# Side-chain changes in a minibinder against a DUF2383 protein

The target is a DUF2383 domain-containing protein from an unclassified Siphonobacter, and the sequence used may be a single domain of it. The site is a helical surface that mixes nonpolar, polar and charged side chains.

Target sequence: MERSENHRLNDLLNAIINAHEGRSRVYQLLALRVNCLLVKPFLMRGITSSNLCKTQLVNQLWNFGGRMSYDVASTPEWYSSDDHESYEKDLRAKVDSNLLTLYKNALREDMSDSLRHLLTSQVSLLKAFIKRLEELEPETVNHYLMSA

Starting binder sequence: MSEEEEEREELLEELKEAAKAVRKDPTPDNYEKALRTFEEILDKFEVDDELMEEILELFNKYL

Co-folded model of the target and the binder:
Amino acid sequence: MERSENHRLNDLLNAIINAHEGRSRVYQLLALRVNCLLVKPFLMRGITSSNLCKTQLVNQLWNFGGRMSYDVASTPEWYSSDDHESYEKDLRAKVDSNLLTLYKNALREDMSDSLRHLLTSQVSLLKAFIKRLEELEPETVNHYLMSA
Amino acid sequence: MSEEEEEREELLEELKEAAKAVRKDPTPDNYEKALRTFEEILDKFEVDDELMEEILELFNKYL
């Protein structure tokens, strides 16, 4: 029997890993540009969260016998340079939304109890983080407008 | 070296060791230790671009 039945879950886990890599980079760009004392450390927490989630999932792929794939998330960072601050905020929201969708899709698949618990914990923390960040984002926009 | 600078370097070294531990064994306990040290740095020091870049270098290298 081939192991092809787990191919879709493996692809979804790799997509989540790559999306976390992209999320970490977008949050880093924002953290470098934000001057608000409340928001800068919070964005750095987003970087930490994604890096840890990525590391945990890479470890799970090793336990699965799965494979890593590095290809997709590197495209959007130079997509448009006409309006940097609007682009970065929009990109942050798109990266977060895509990541939530990937978790939802992955959790529909059959998997071990330990992997399911990991993914459920990661998405729960991610949702809580995004909610808190979105409560702060009106302050971030005001700081951008005042600083620029 | 001031007391503040010495404490900052001590905490950055603690963060480095905690990040290595998470990379080696990504358990909730190891993650919580790294986050606690990270939060302590953020709480005690102003996060300017230099400190942020030092922390991000540790994360990119070990996490």
């Amino acid at each position: 029997m081939e192991r092809s039945e787990n191919h879709r879950l493996n692809d979804l886990l790799n997509a989540i890993i790559n999306a976390h890599e992209g999320r970490s980079r977008v949050y880093q760009l924002l953290a470098l540009r934000v001057n608000c004392l409340l928001v800068k450390p919070f964005l750095m927490r987003g970087i930490t969260s994604s890096n840890l989630c990525k590391t945990q999932l890479v470890n799970q792929l090793w336990n699965f016998g799965g494979r890593m794939s590095y290809d997709v998330a590197s495209t959007p960072e130079w997509y448009s340079s006409d309006d940097h601050e609007s682009y970065e905020k929009d990109l942050r929201a798109k990266v977060d939304s895509n990541l939530l969708t990937l978790y939802k899709n992955a959790l529909r698949e059959d998997m071990s109890d330990s992997l399911r618990h990991l993914l459920t914990s990661q998405v729960s923390l991610l949702k809580a983080f995004i909610k808190r960040l979105e409560e702060l984002e009106p302050e971030t926009v005001n700081h951008y407008l005042m600083s620029a | 070296m001031s007391e503040e600078e010495e404490e900052r370097e001590e905490l950055l070294e603690e963060l480095k060791e905690a990040a290595k531990a998470v990379r080696k064994d990504p358990t909730p306990d190891n993650y919580e230790k790294a986050l606690r040290t990270f939060e302590e740095i953020l709480d005690k020091f102003e996060v300017d671009d230099e400190l942020m870049e030092e922390i991000l270098e540790l994360f990119n290298k070990y996490l």

The starting design is a helical minibinder of 63 residues that cannot be placed on the target with confidence. Each trial alters the best design so far and is compared with it. Every structure and binding effect described here is predicted by computation, not measured.

## Trial 1: F59→L

F59→L, in the binder's third helix, is predicted to improve binding. The design now adopts a defined pose, with L59 against target T48. A smaller aliphatic side chain may fit here more easily than a ring, though there is no reliable earlier pose for comparison. The change is kept.

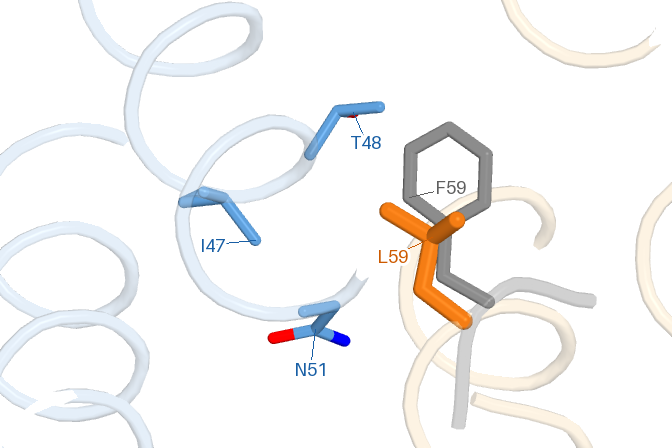
F59→L near target I47, T48 and N51, with the old side chain in gray, the new one in orange and target residues in blue. Throughout, dashed lines are the polar contacts of just the one model drawn; a bond that most other predictions lack is treated as absent in the text.

## Trial 2: F38→H

With F38→H in the second helix, predicted affinity decreases sharply. The phenylalanine lies against target M44, R45 and T48, whereas the histidine variant has no dependable placement. Imidazole may fail to replace that packing with any well-aligned interaction of its own. F38 stays.

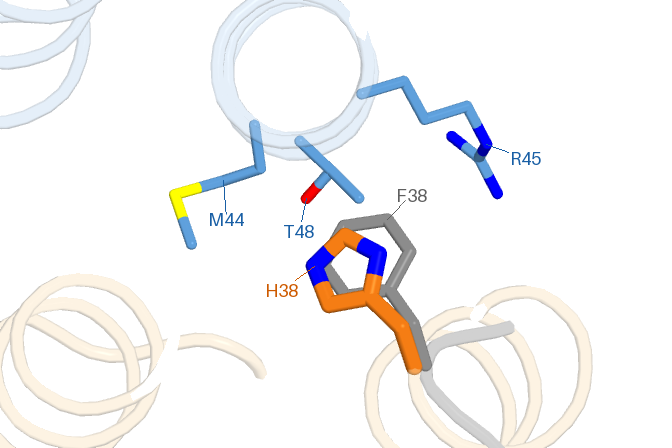
F38→H, overlaid on the earlier design's pose, with target M44, R45 and T48.

## Trial 3: L56→F

The design carrying L56→F in the third helix is predicted to bind more tightly. Phenylalanine keeps the leucine's contacts with target Q28, M44 and I47 and also reaches L32. The larger ring probably covers this mostly nonpolar patch more fully, and it is carried forward.

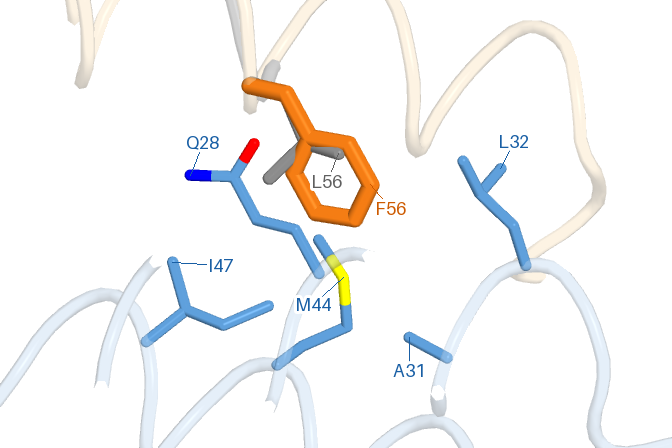
L56→F among target Q28, A31, L32, M44 and I47.

## Trial 4: F56→D

At the same position, F56→D makes the modelled interaction much weaker. Without the ring against target Q28, L32, M44 and I47, the binder no longer settles into a clear pose. Aspartate is short and charged, so it would cover little of the patch and be costly to bury. F56 is retained.

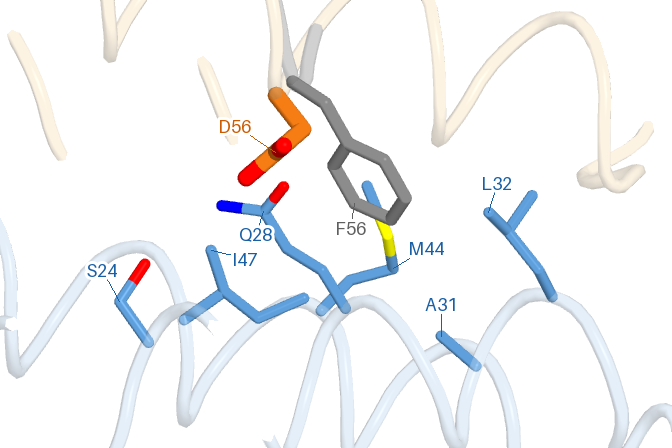
F56→D, superimposed on the earlier pose, near target Q28, L32, M44 and I47.

## Trial 5: E53→D

E53→D, in the third helix, is predicted to impair binding severely. The glutamate only grazes target L32, yet shortening it by one methylene leaves the binder without a reliable placement. The charge is unchanged, and the contacts do not explain so large an effect. The change is dropped.

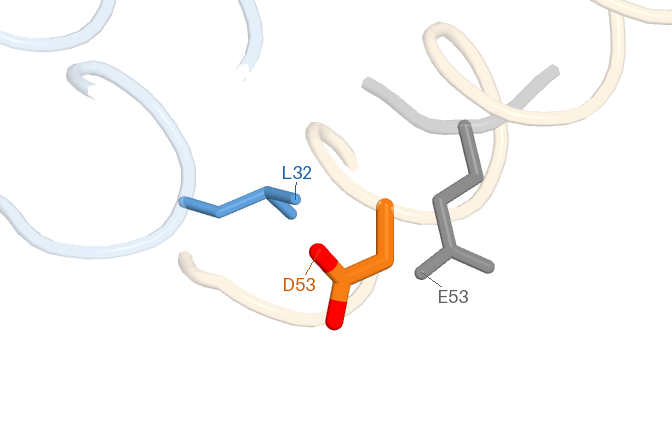
E53→D beside target L32.

## Trial 6: F56→R

Predicted affinity decreases greatly with F56→R in the third helix. The phenylalanine's packing against target Q28, L32, M44 and I47 gives way to an uncertain pose. Since both charged replacements fare badly while leucine supports a defined complex, the position appears to need a hydrophobic side chain. F56 remains.

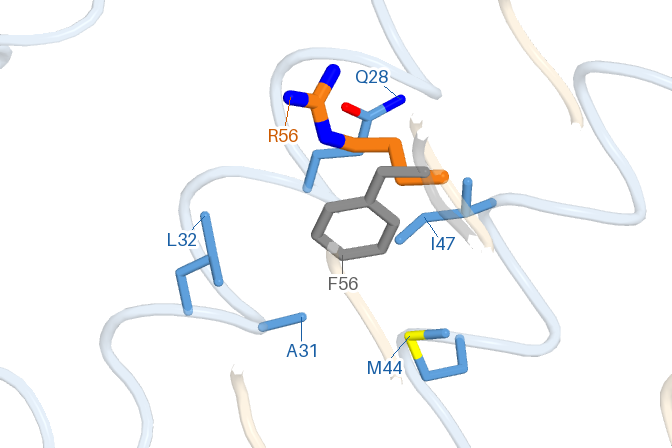
F56→R, laid over the earlier pose, with target Q28, A31, L32, M44 and I47.

## Trial 7: L42→M

L42→M, in the second helix, is predicted to boost binding. Leucine rests on target R45, while methionine lies against target M44, and binder L35 loses its contact with target L52. The flexible, unbranched chain may find a better nonpolar partner in M44. This variant becomes the best design so far.

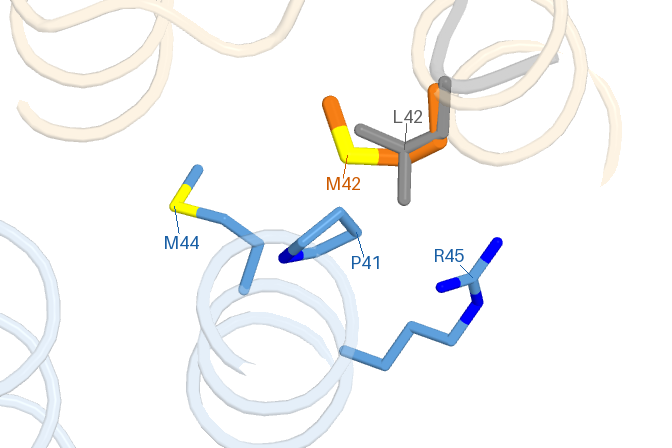
L42→M next to target P41, M44 and R45.

## Trial 8: E39→D

The modelled interaction gets weaker with E39→D in the second helix. Glutamate both packs against target R45 and forms a salt bridge with it, but aspartate hardly reaches it. Binder D43 also loses its salt bridge to R45, although binder L35 regains target L52. Lost charge pairing is the likely cost in this design, and E39 is retained.

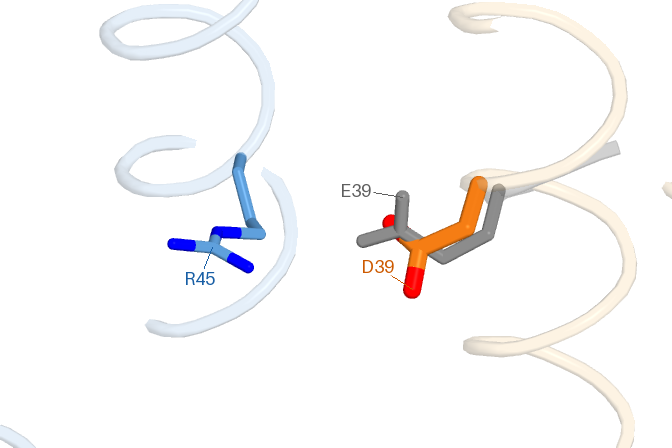
E39→D facing target R45.

## Trial 9: M52→L

With M52→L in the third helix, the design is predicted to bind far more weakly. The methionine spans target A31, L32, K40 and M44, and the leucine variant cannot be positioned reliably. Both residues are hydrophobic, which suggests that methionine's reach and flexibility matter here. The binder keeps M52.

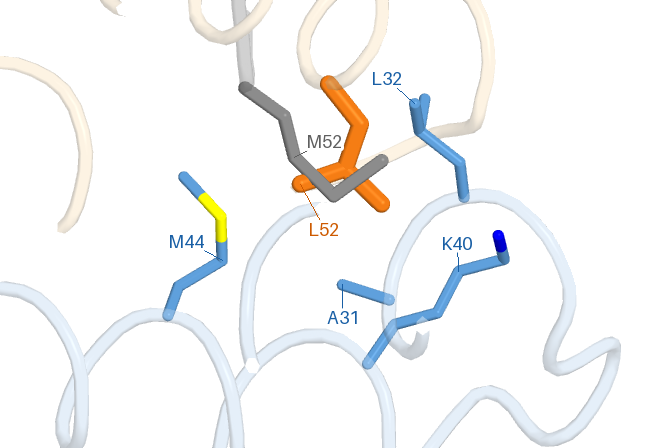
M52→L among target A31, L32, K40 and M44.

## Trial 10: L59→N

L59→N, in the third helix, is predicted to diminish binding. L59 touches target T48 and makes a backbone hydrogen bond to N51. Asparagine contacts target I47, T48 and N51 and hydrogen-bonds to the latter two, while binder L35 and V47 pick up target L52 and K40, respectively. However, K40 loses its salt bridge with binder D49 and its packing with binder M52, and the backbone bond from binder L63 to target K54 disappears. These losses, with the cost of stripping water from an amide, may outweigh the gains. L59 stays.

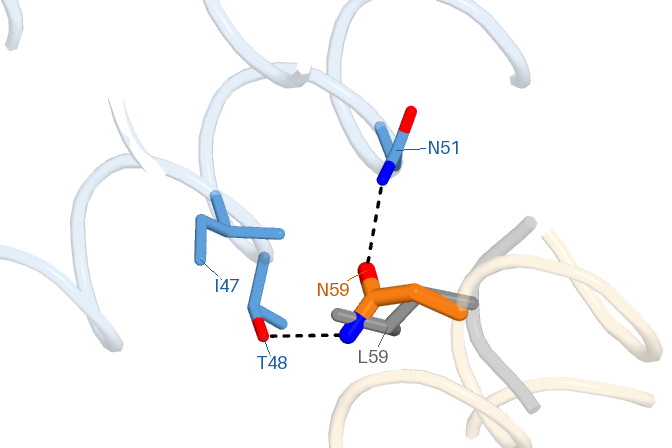
L59→N alongside target I47, T48 and N51.

## Trial 11: Y31→A

Predicted affinity increases with Y31→A in the second helix. Tyrosine lies against target L52 and Q56 and hydrogen-bonds to the Q56 backbone, whereas alanine only brushes the two residues. Binder P26 now meets Q56, so removing the bulky ring may let the neighbouring loop sit better. The alanine is carried forward.

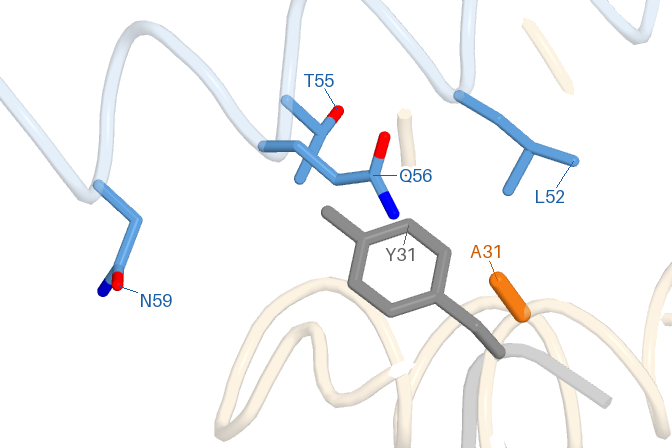
Y31→A near target L52, T55, Q56 and N59.

## Trial 12: T27→S

T27→S, in the loop between the first two helices, leaves predicted affinity about the same. Neither residue makes a lasting contact with the target, so the lost methyl group probably matters little to the interface. T27 is retained.

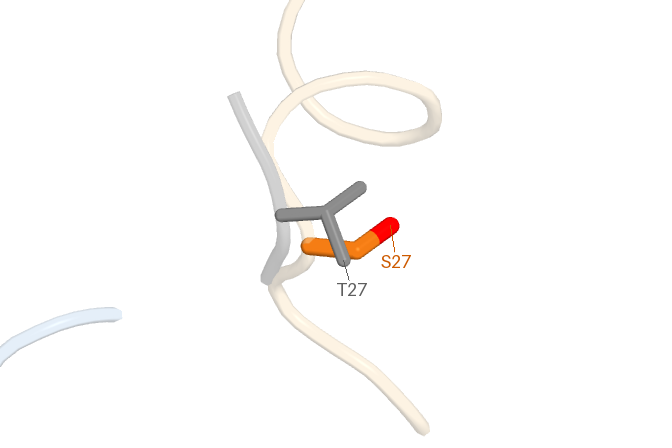
T27→S in the binder, with no target residue near enough to be drawn.

## Trial 13: L35→M + E39→D + E53→Y

Together, L35→M + E39→D + E53→Y are predicted to improve binding. In the second helix, M35 extends the leucine's contact with target L52 to R45, T48 and S49, and D39 keeps the salt bridge to R45 without the glutamate's packing. In the third helix, Y53 rests on target L32, which E53 only skimmed. Elsewhere, binder L59 gains target I47 but loses its backbone bond to N51. The salt bridge from binder D49 to target K40 and the hydrogen bond from binder N60 to target Q28 are also lost.

Broader packing is a plausible reason for the gain, but no single change can be credited, and E39→D alone was unfavorable in an earlier design. All three are carried forward.

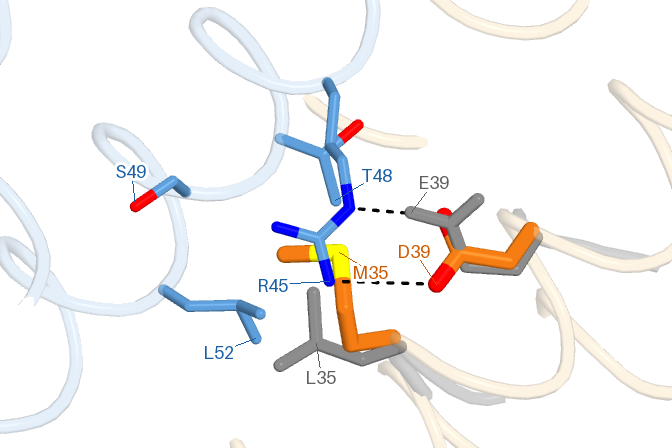
L35→M + E39→D with target R45, T48, S49 and L52.

## Trial 14: M35→Q

The variant with M35→Q in the second helix is predicted to bind more weakly. Methionine sits closely against target R45, T48, S49 and L52, all of which glutamine touches only lightly. New contacts from binder A34 to target L52, and from binder M42 and D43 to R45, do not compensate. The two side chains are similar in length, so nonpolar character seems to be what counts. M35 stays.

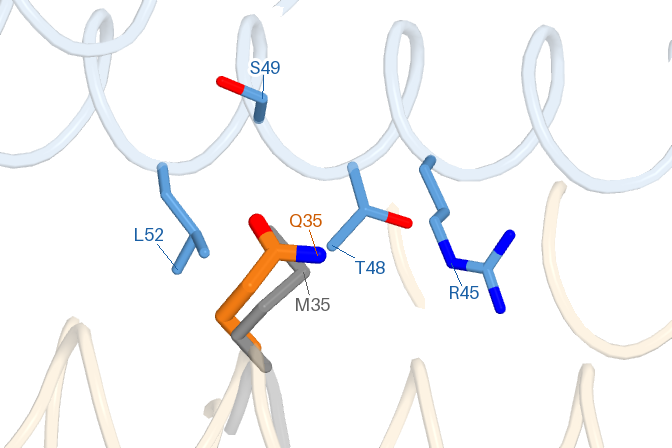
M35→Q beside target R45, T48, S49 and L52.

## Trial 15: L63→Y

At the binder's C-terminus, L63→Y is predicted to diminish binding greatly. Leucine nestles against target N51, L52 and T55, and its backbone hydrogen-bonds to K54 and T55. The tyrosine variant has no well-defined pose, perhaps because the ring cannot fit without displacing that backbone. The change is not kept.

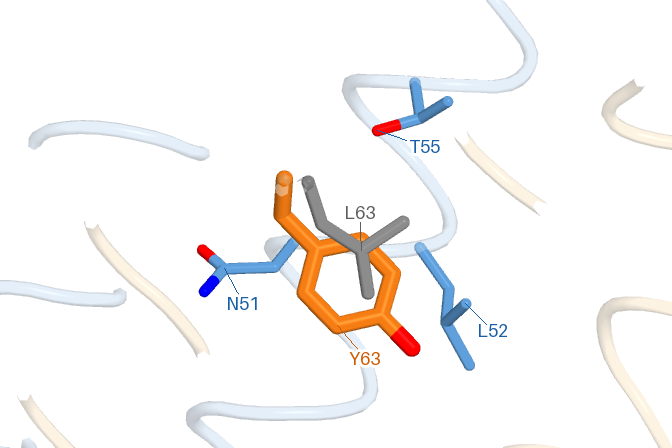
L63→Y near target N51, L52 and T55.

## Trial 16: F38→Q

The modelled interaction is essentially unchanged by F38→Q in the second helix. Glutamine gives up the ring's packing with target M44 and R45, stays against T48, and hydrogen-bonds to T48 and the M44 backbone. Binder A31 gains target L52, and hydrogen bonds to target N51 and Q28 return, while binder V47 and L59 lose target P41 and I47, respectively. Polar bonds appear to offset the lost packing. The best design so far keeps F38.

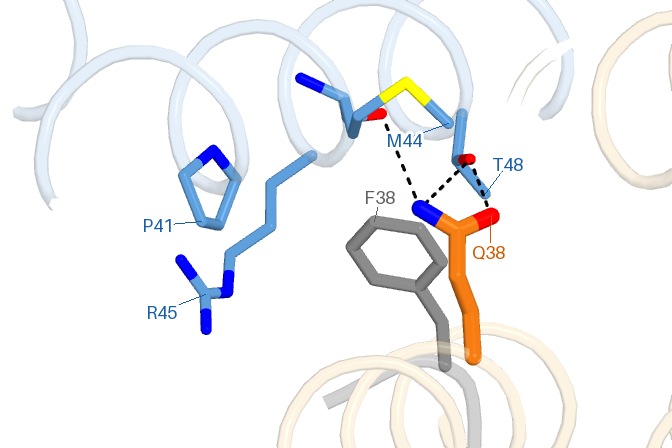
F38→Q with target P41, M44, R45 and T48.

## Trial 17: P26→H

P26→H, in the loop after the first helix, is predicted to impair binding substantially. Histidine keeps the proline's contacts with target Q56 and N59 and adds a hydrogen bond to N59, so the contacts do not account for the result. Proline's rigid backbone may help hold the loop in shape. P26 remains.

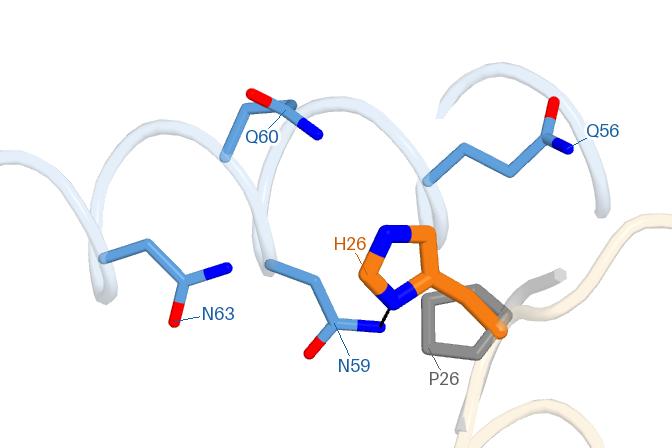
P26→H near target Q56, N59, Q60 and N63.

## Trial 18: F38→D

Predicted affinity holds roughly steady with F38→D in the second helix. Of the ring's contacts with target M44, R45 and T48, aspartate keeps only T48, to which it also hydrogen-bonds. Target R45 gains packing from binder M42 and a salt bridge from D43, binder A34 meets target L52, and binder L63 loses its backbone bond to target K54. As with glutamine, bonding to T48 may make up for the ring. Histidine may lack a suitable geometry for this, though it was tried in an earlier design. F38 is retained.

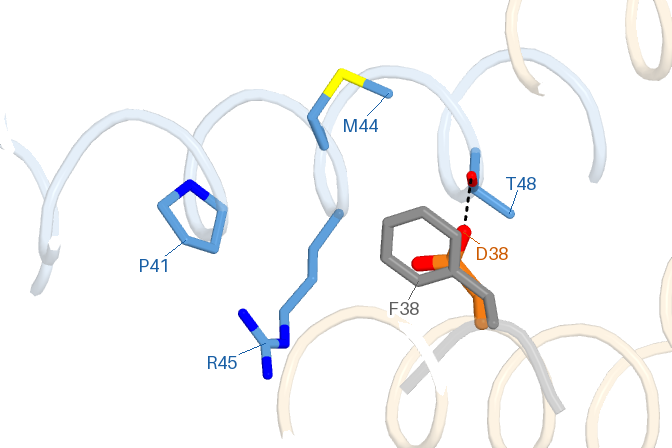
F38→D beside target P41, M44, R45 and T48.

## The design with Y31→A + L35→M + E39→D + L42→M + E53→Y + L56→F + F59→L

The best design overall comes from trial 13. It is predicted to bind far more tightly than the starting design, and its interface is modelled with confidence.

Final binder sequence: MSEEEEEREELLEELKEAAKAVRKDPTPDNAEKAMRTFDEIMDKFEVDDELMYEIFELLNKYL

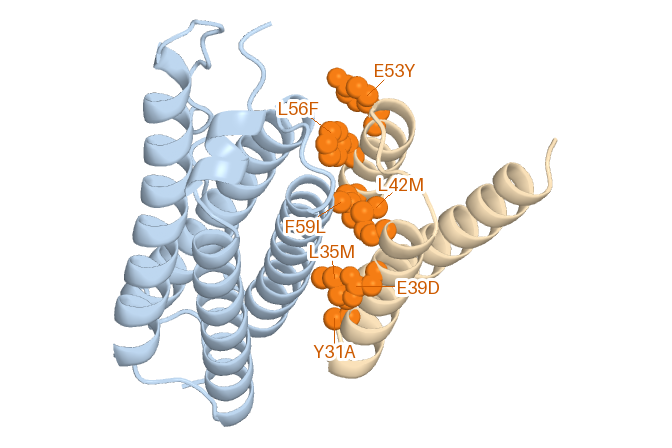
The whole final complex, with the target in pale blue, the binder in pale orange and the side chains that differ from the start as orange spheres.

## What this target wants from a binder

The predictions favor hydrophobic side chains of particular shapes around target L32, M44 and I47. Binder position 56 does best with phenylalanine, and methionine is preferred to leucine at both 42 and 52. Binder I55, Y53 and V47 extend this surface over target M44, L32 and the K40–P41 pair, respectively. Around target T48 and L52, methionine is favored over glutamine at binder position 35, leucine over phenylalanine or asparagine at 59, and alanine over tyrosine at 31. Binder V22, P26 and L63 cover the end of the site toward target T55 and N59.

Polar groups suit specific places in the models. An acidic residue at binder position 39 pairs with target R45, although aspartate is accepted only in a later design and alongside other changes. Position 38 takes either a phenylalanine that packs or a glutamine or aspartate that hydrogen-bonds to target T48.

The predictions argue against charge at binder position 56, histidine at 26 or 38, leucine at 52, aspartate at 53 and tyrosine at 63. They also caution against adding hydrogen bonds for their own sake: the new side-chain bonds at positions 26, 38 and 59 bring no predicted gain over the nonpolar residues they replace.